The target is a DUF3052 domain-containing protein.

Target sequence: MDNILKKLRYGEQERIAVLNAPEDFHDRITGLLPDVQIDTEVNARYLYEFMIAFTPGSADVEKLGPACIQNLSDDGKLWLAYPKGSSRRYKTDINRDRGWETVEETGFRRVSQVAIDDDWSALRFRNTKHIKSAKQNN

Starting minibinder sequence: MRIEIGRMRKGKYVVYVEVDPDFAVKHQVDIDEEGRYRVKVHVANPDNDEKLDEALAMLRAAAGESPMLRAVYEAHKRFLRELRRARRRQ

Modelled complex:
């Protein structure tokens, strides 16, 4: 399995969502998964077990975060990608630690981070009902 | 008004129930190793009792078409019972 697919915990999903992605990332995933249906817009009649959305700024988080969650299967994999501080191509008002409030107020929490490329990192969000330590908060 | 069944993968389905263009319910269906149906209800607007009851009626009418649709109907009915019980405790 290609390293990026392993990093993103891709498994056996037959249909995934890849939203607002840079062309090179979309082409990379399409080439790696030729038999998988890849949606670039959320299908409101479906539930995805794997979603990644590129959120270059807080406005994108506010738009795409809820849209993803509304169509995410129970304990489906949700990644929100954001520009690295070191990126020369993208400026942003969000980072690993801030800008995720609209997603977190729905009951999701950051559980891991991976580097995608020189410009992008991705955070995995998971519903707190599936997170043992989150159930024991102070 | 329509009911659609979408395949997620082997043993995993979404049953989409559209009451009208502005209100729909998605039911995530998992078939376990014993062949039993496990259903989870996904709805964006759970406060709309009238539309949730309309979705239940649609499912009731379709429940005889397959074991999956019967399981979805029973799960939706249970979901409404539990939702209403939780509201009364509040």
């Amino acid at each position: 399995m290609d390293n990026i697919l392993k990093k993103l915990r891709y498994g056996e999903q037959e249909r995934i969502a890849v939203l607002n992605a840079p062309e090179d990332f979309h082409d990379r995933i399409t080439g790696l998964l030729p038999d998988v249906q890849i949606d670039t817009e959320v299908n409101a009649r479906y539930l995805y077990e794997f979603m990644i959305a590129f959120t270059p700024g807080s406005a994108d988080v506010e738009k795409l975060g809820p849209a993803c969650i509304q169509n995410l299967s129970d304990d489906g994999k949700l990644w929100l990608a954001y520009p690295k501080g070191s990126s020369r191509r993208y400026k942003t008002d969000i980072n690993r630690d801030r800008g995720w409030e609209t997603v977190e107020e729905t009951g999701f929490r950051r559980v891991s981070q991976v580097a995608i490329d020189d410009d992008w990192s991705a955070l995995r969000f998971r519903n707190t009902k599936h997170i043992k330590s989150a159930k024991q908060n102070n | 008004m329509r009911i659609e069944i979408g395949r997620m993968r082997k043993g995993k389905y979404v049953v989409y129930v559209e009451v009208d263009p502005d209100f729909a319910v998605k039911h995530q269906v998992d078939i376990d190793e014993e062949g039993r149906y496990r259903v989870k209800v996904h709805v964006a607007n759970p406060d709309n009792d009238e539309k949730l009851d309309e979705a239940l009626a649609m499912l009731r009418a379709a429940a005889g078409e397959s074991p999956m649709l019967r399981a979805v109907y029973e799960a939706h009915k249970r979901f409404l019972r539990e939702l209403r019980r939780a509201r009364r405790r509040q």

All structures and binding changes described here are computational predictions, not experimental observations.

What happens when the binder takes the mutation R to H at position 9? This arginine, on the first strand, lies against target E14 and forms a salt bridge with target E49. The candidate ranks far worse than the starting design and has no reliable predicted pose. Perhaps histidine, rigid and mostly neutral, cannot keep a polar contact with E49.

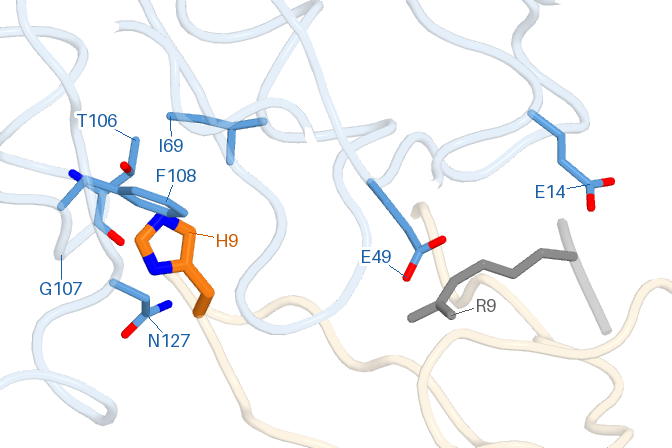
R to H at position 9, overlaid on the earlier pose, with the old side chain gray, the new one orange and target residues, including E14 and E49, blue. Dashes in these pictures mark polar contacts in a single prediction; the text goes by what most predictions agree on, which may be fewer bonds.

How does R to S at position 9 fare, replacing the same arginine beside target E14 and E49? Computed binding goes up, and this candidate becomes the running best. Serine hydrogen-bonds to E49, while binder M8 gains a backbone-to-backbone bond with target E14. Binder R7 also settles against E14, and binder K26 bonds to the backbone of target Y46. A small polar residue may let the strand sit closer while still engaging E49.

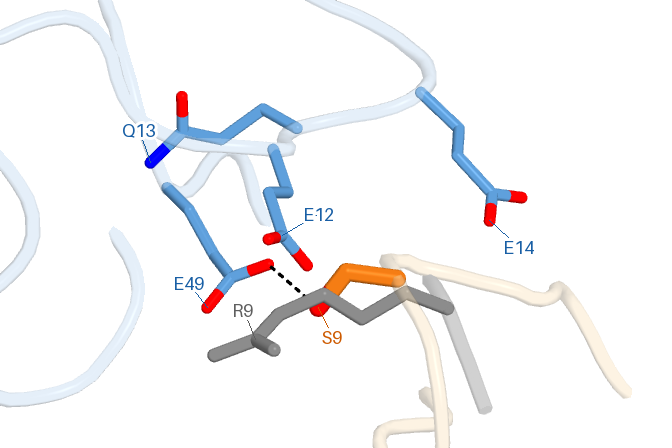
R to S at position 9, with target E12, Q13, E14 and E49.

With S9 carried forward, what comes of G to F at position 6, a first-strand glycine with no steady target contact? The candidate ranks better and takes over as the running best. The new ring rests on target R45 and Y46. Aromatic rings pair well with both arginine and tyrosine, so phenylalanine probably covers surface that glycine leaves unused. It may also steady the strand.

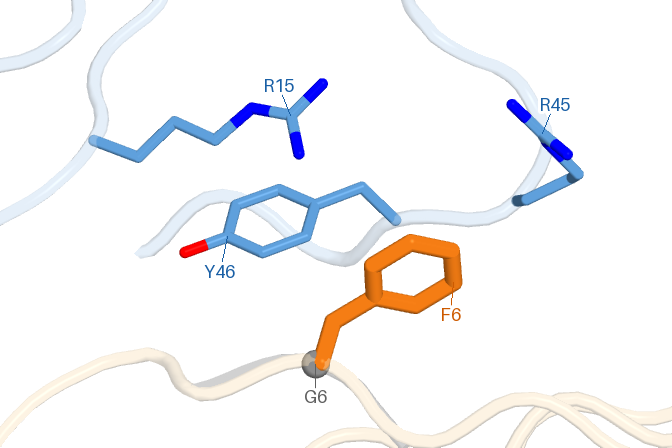
G to F at position 6, with target R15, R45 and Y46.

What if S to R at position 9 comes together with K to H at position 12? Both old residues engage target E49, serine by a hydrogen bond and the second-strand lysine by a salt bridge. The pair is expected to enhance affinity, making F6, R9 and H12 the running best combination. R9 now bridges to E49 and touches target E12, Q13 and E14, while H12 lies against E49. Binder R7 and M8 gain backbone hydrogen bonds with target R15, giving up some contacts around target Y46, L47 and E49. Better strand pairing may explain the gain, but neither mutation can be credited alone.

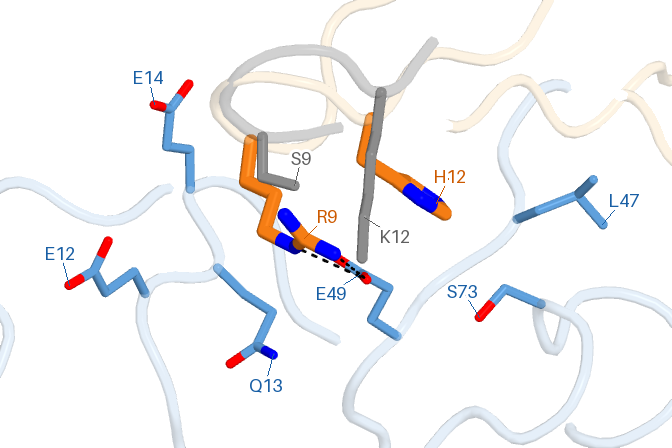
S to R at position 9 and K to H at position 12, with target E12, Q13, E14 and E49.

How does the binder respond to R to K at position 2 plus H to R at position 42? Its R2 sits near the like charge of target R45, and H42, on the fourth strand, touches target L47 and S73. Computed binding goes down sharply, with no dependable pose. A long, charged arginine may suit the surface at L47 poorly, though either mutation could be responsible.

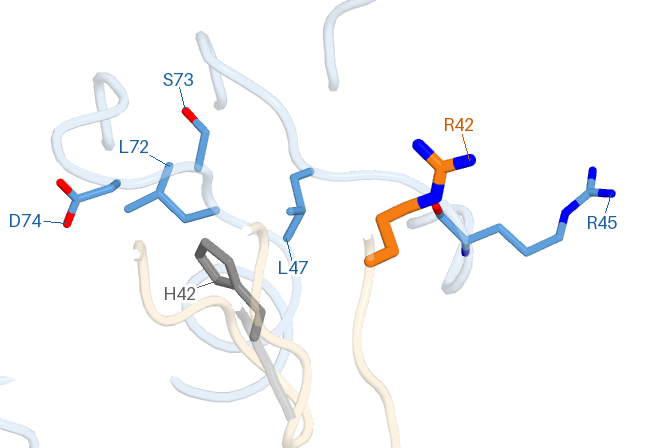
H to R at position 42, overlaid on the earlier pose, with target L47, S73 and D74.

What is the effect of E to L at position 4, where the first-strand glutamate forms a salt bridge with target R45? This candidate ranks far worse than the running best and cannot be placed confidently on the target. Leucine offers no negative charge to the arginine, which suggests that the salt bridge is an anchor.

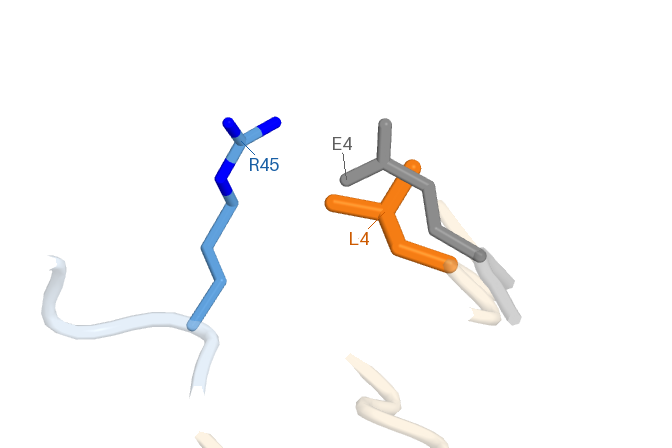
E to L at position 4, overlaid on the earlier pose, with target R45.

Where does H to L at position 12 lead, given that the histidine rests against target E49? The mutation is expected to reduce affinity greatly. Leucine still touches E49, but binder R7 and M8 lose their backbone bonds to the target's E14 and R15 segment. A purely nonpolar side chain is probably a poor neighbor for the carboxylate and may shift the adjacent strand.

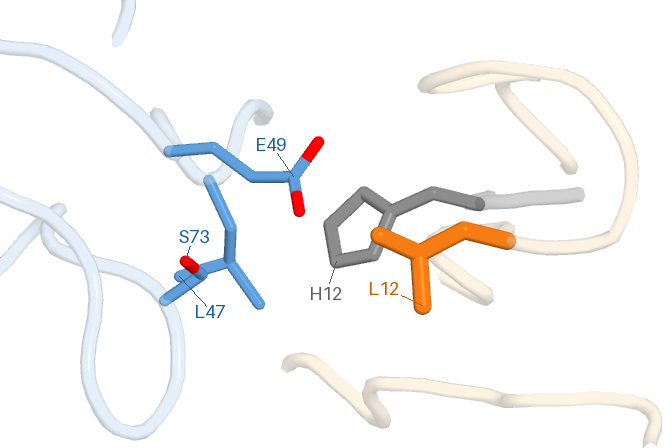
H to L at position 12, with target L47, E49 and S73.

What about F to L at position 6 combined with V to T at position 14? The phenylalanine covers target R45 and Y46, and the second-strand valine contacts target L47. The combination ranks far worse, and no trustworthy pose emerges. Removing a ring and placing a hydroxyl beside leucine could each weaken packing, but their effects cannot be separated here.

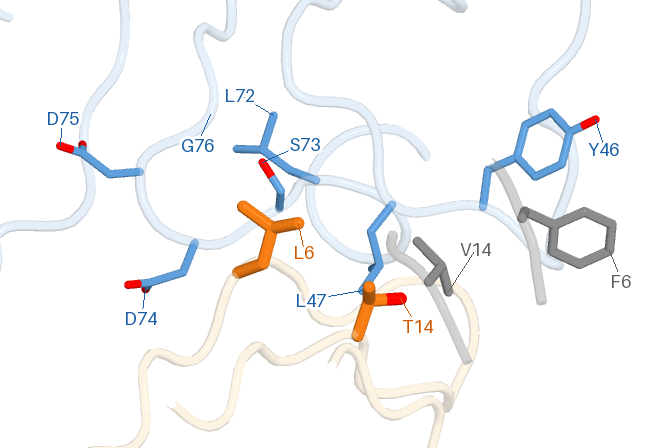
F to L at position 6 and V to T at position 14, overlaid on the earlier pose, with target Y46 and L47.

What does R to M at position 9 do, when the arginine spans target E12, Q13 and E14 and pairs with E49? Computed binding goes down steeply. Methionine keeps only the Q13 contact, and binder R7 and M8 let go of target R15. Since serine and arginine both make polar contacts with E49, that ability seems to matter more than length.

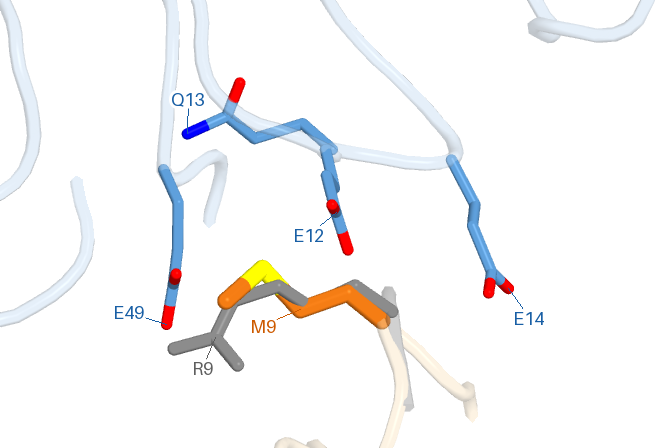
R to M at position 9, with target E12, Q13, E14 and E49.

How does a candidate with F to N at position 6 and K to R at position 26 compare? Binder F6 lies on target R45 and Y46. The third-strand K26 touches target R45 and L47 and hydrogen-bonds to the backbones of A44, Y46 and Q70. Computed binding is about unchanged, so the running best keeps F6 and K26. N6 bonds to the R45 backbone and touches Y46, while R26 keeps only the A44 bond and contacts target L47 and N71. Backbone bonds from binder R7 and M8 disappear, but new packing by binder V14, Y16 and Q28 may compensate.

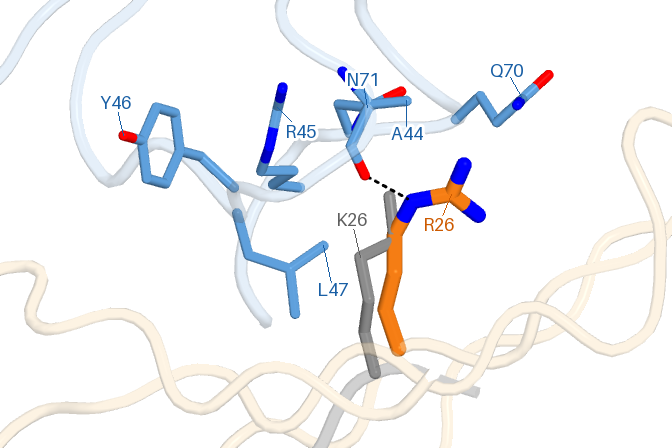
K to R at position 26, with target A44, Y46, L47, Q70 and N71.

What follows from K to Y at position 26, replacing the lysine that bonds to the backbones of target A44, Y46 and Q70? The candidate ranks worse. Tyrosine still lies against target R45 and L47 and bonds to A44, but the other bonds are gone, as is the first strand's hold on target R15. One hydroxyl probably cannot serve several carbonyls as lysine's ammonium group can.

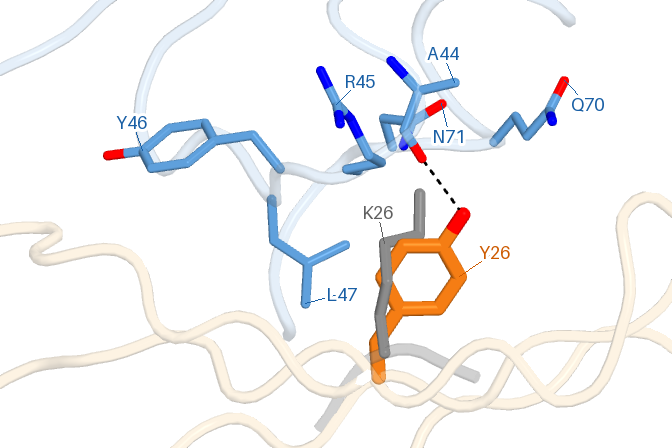
K to Y at position 26, with target A44, R45, Y46, L47 and Q70.

Does anything change with F to W at position 6, where the ring sits on target R45 and Y46? This mutation is expected to reduce affinity. Tryptophan touches the same residues, yet binder R7 and M8 lose their backbone bonds to the target's E14 and R15 segment. The larger ring may push the strand out of alignment.

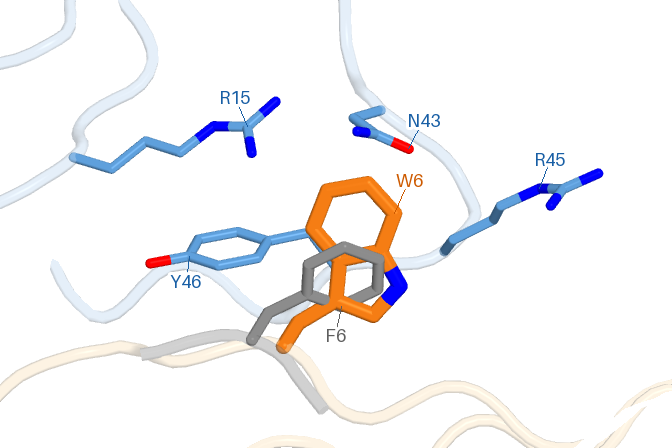
F to W at position 6, with target R15, N43, R45 and Y46.

How does Y to E at position 16 turn out, given that this second-strand tyrosine leans on target R45? Computed binding goes down. Glutamate keeps the contact and even adds a salt bridge to R45, while binder K26 loses its bond to the target Y46 backbone. With binder E4 already paired to R45, another acid may be worth less than the ring it replaces.

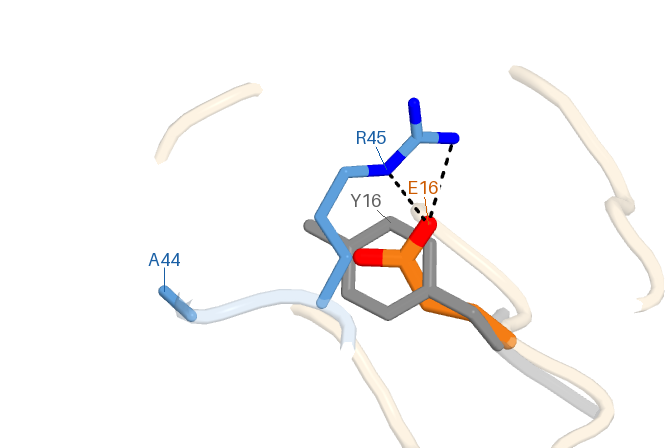
Y to E at position 16, with target A44 and R45.

What results from E to N at position 4, which exchanges the salt-bridge partner of target R45 for an amide? The candidate ranks far worse. Asparagine makes no lasting target contact, and binder R7, H12 and K26 each lose an interaction. Polarity alone appears insufficient here without glutamate's charge and reach.

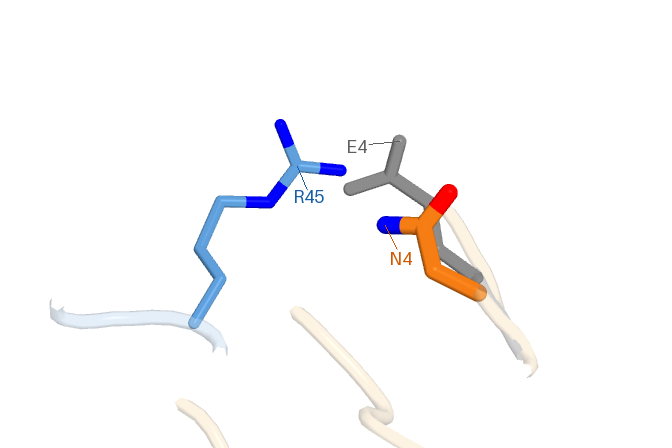
E to N at position 4, with target R45.

How do M to K at position 8 and K to R at position 10 act together? Binder M8 pairs its backbone with target E14 and R15 and nestles against R15, Y46 and Y48. K10, in the following binder loop, has a backbone hydrogen bond with E14. A large reduction in affinity is expected. K8 still touches Y46 but now bridges to target E49 and bonds to target S73, while R10 holds no steady contact. The new charge at position 8 may draw the strand away from its backbone partners, although neither mutation is tested alone.

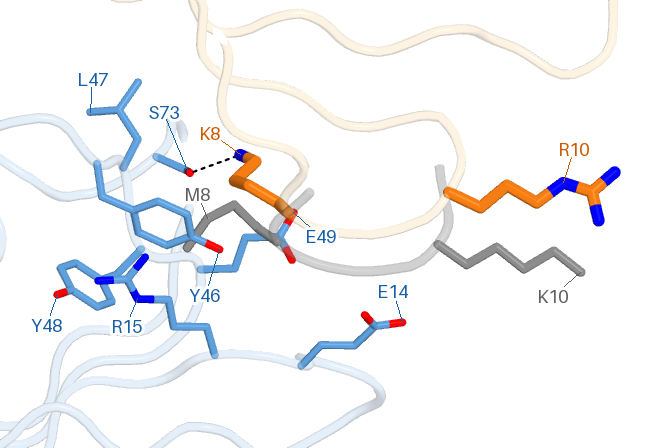
M to K at position 8 and K to R at position 10, with target E14, R15, Y46, E49 and S73.

What happens with K to R at position 40, a fourth-strand lysine that forms a salt bridge with target D74? Computed binding goes down by a wide margin. Arginine preserves the bridge, and binder E18 gains one to target R45, but binder R7 and M8 lose their hold on target R15. The local contacts do not explain so large a drop.

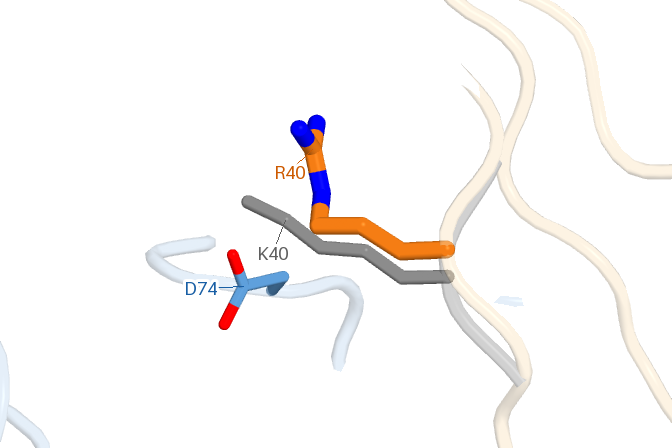
K to R at position 40, with target D74.

Where does R to K at position 2 with M to L at position 8 rank? Binder R2 is near target R45, while M8 bonds to the target backbone at E14 and R15 and touches R15, Y46 and Y48. It ranks far worse, without a reliable pose. Branched leucine may fit less well than flexible methionine. However, both candidates carrying K2 lose their pose, so that mutation is also suspect.

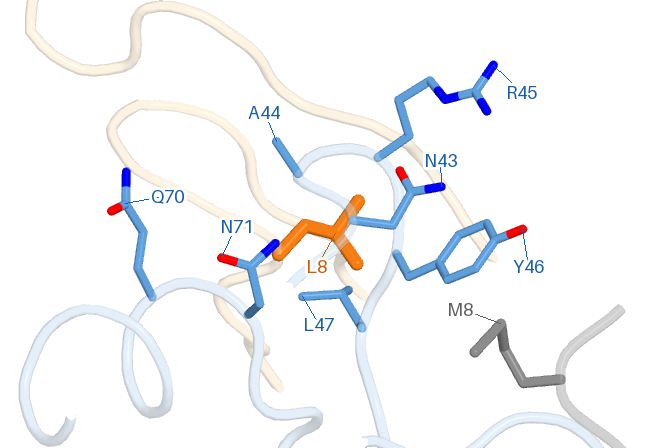
M to L at position 8, overlaid on the earlier pose, with target R45, Y46 and L47.

What does Y to W at position 16 bring to the spot where tyrosine meets target R45? It is expected to reduce affinity substantially. Tryptophan still contacts R45 and binder K26 gains a bond to target N71, but binder R7 and M8 disengage from target R15. The extra bulk may tilt the binder at the expense of that pairing.

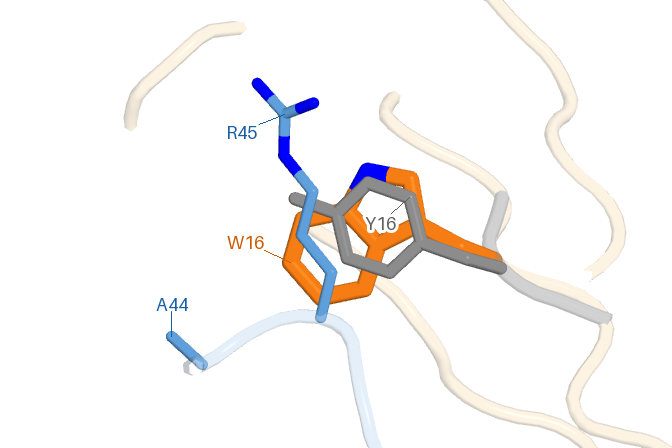
Y to W at position 16, with target A44 and R45.

How does E to S at position 4 fare, putting a hydroxyl in place of the acid that pairs with target R45? Computed binding goes down sharply, and the pose is too uncertain to read contacts from. As with leucine and asparagine, the likeliest cause is loss of the salt bridge.

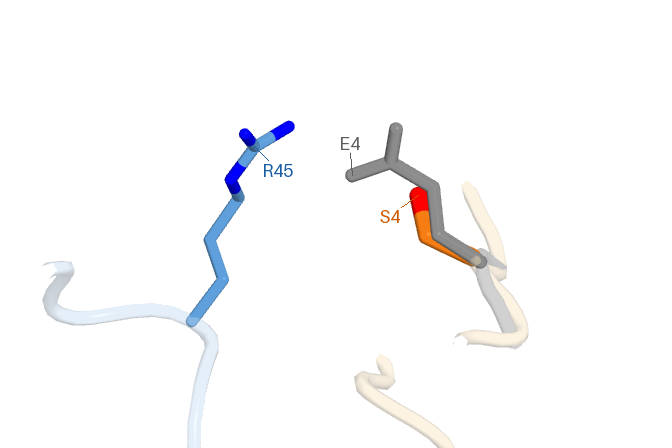
E to S at position 4, overlaid on the earlier pose, with target R45.

The best design overall is the fourth candidate, which ranks far better than the start. It carries G to F at position 6 and K to H at position 12, with position 9 back at its original arginine.

Final sequence: MRIEIFRMRKGHYVVYVEVDPDFAVKHQVDIDEEGRYRVKVHVANPDNDEKLDEALAMLRAAAGESPMLRAVYEAHKRFLRELRRARRRQ

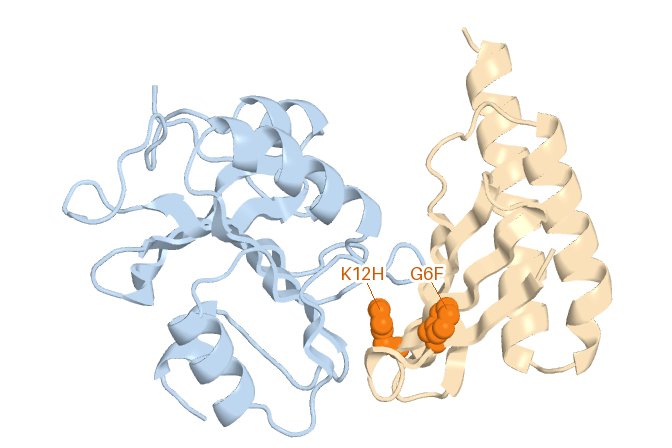
The final complex, with the target pale blue, the binder pale orange and side chains that differ from the start as orange spheres.

Against this target, the predictions favor a binder whose first strand pairs its backbone with target E14 and R15, through binder R7 and M8. Many lower-ranking candidates lose part of that pairing, even when the mutation lies elsewhere. The target's acidic E14 and E49 are best met by polar or positive side chains, here binder R7, R9 and H12. Serine also serves at position 9 in an earlier design, whereas histidine or methionine there, or leucine at 12, ranks far worse.

Around target R45 and Y46, the predictions favor glutamate at binder position 4, phenylalanine at 6 and tyrosine at 16, with lysine at 26 reaching the target backbone. Binder V14 and H42 cover target L47, while binder Q28 and K40 engage target D74. The preferences at positions 2, 8, 10, 14 and 42 are less certain, because they change only in pairs. The predictions argue against removing the acid at 4, adding one at 16, enlarging either ring to tryptophan or placing tyrosine at 26. They also caution against trusting a conservative swap, since arginine at 40 keeps its salt bridge and still ranks far worse.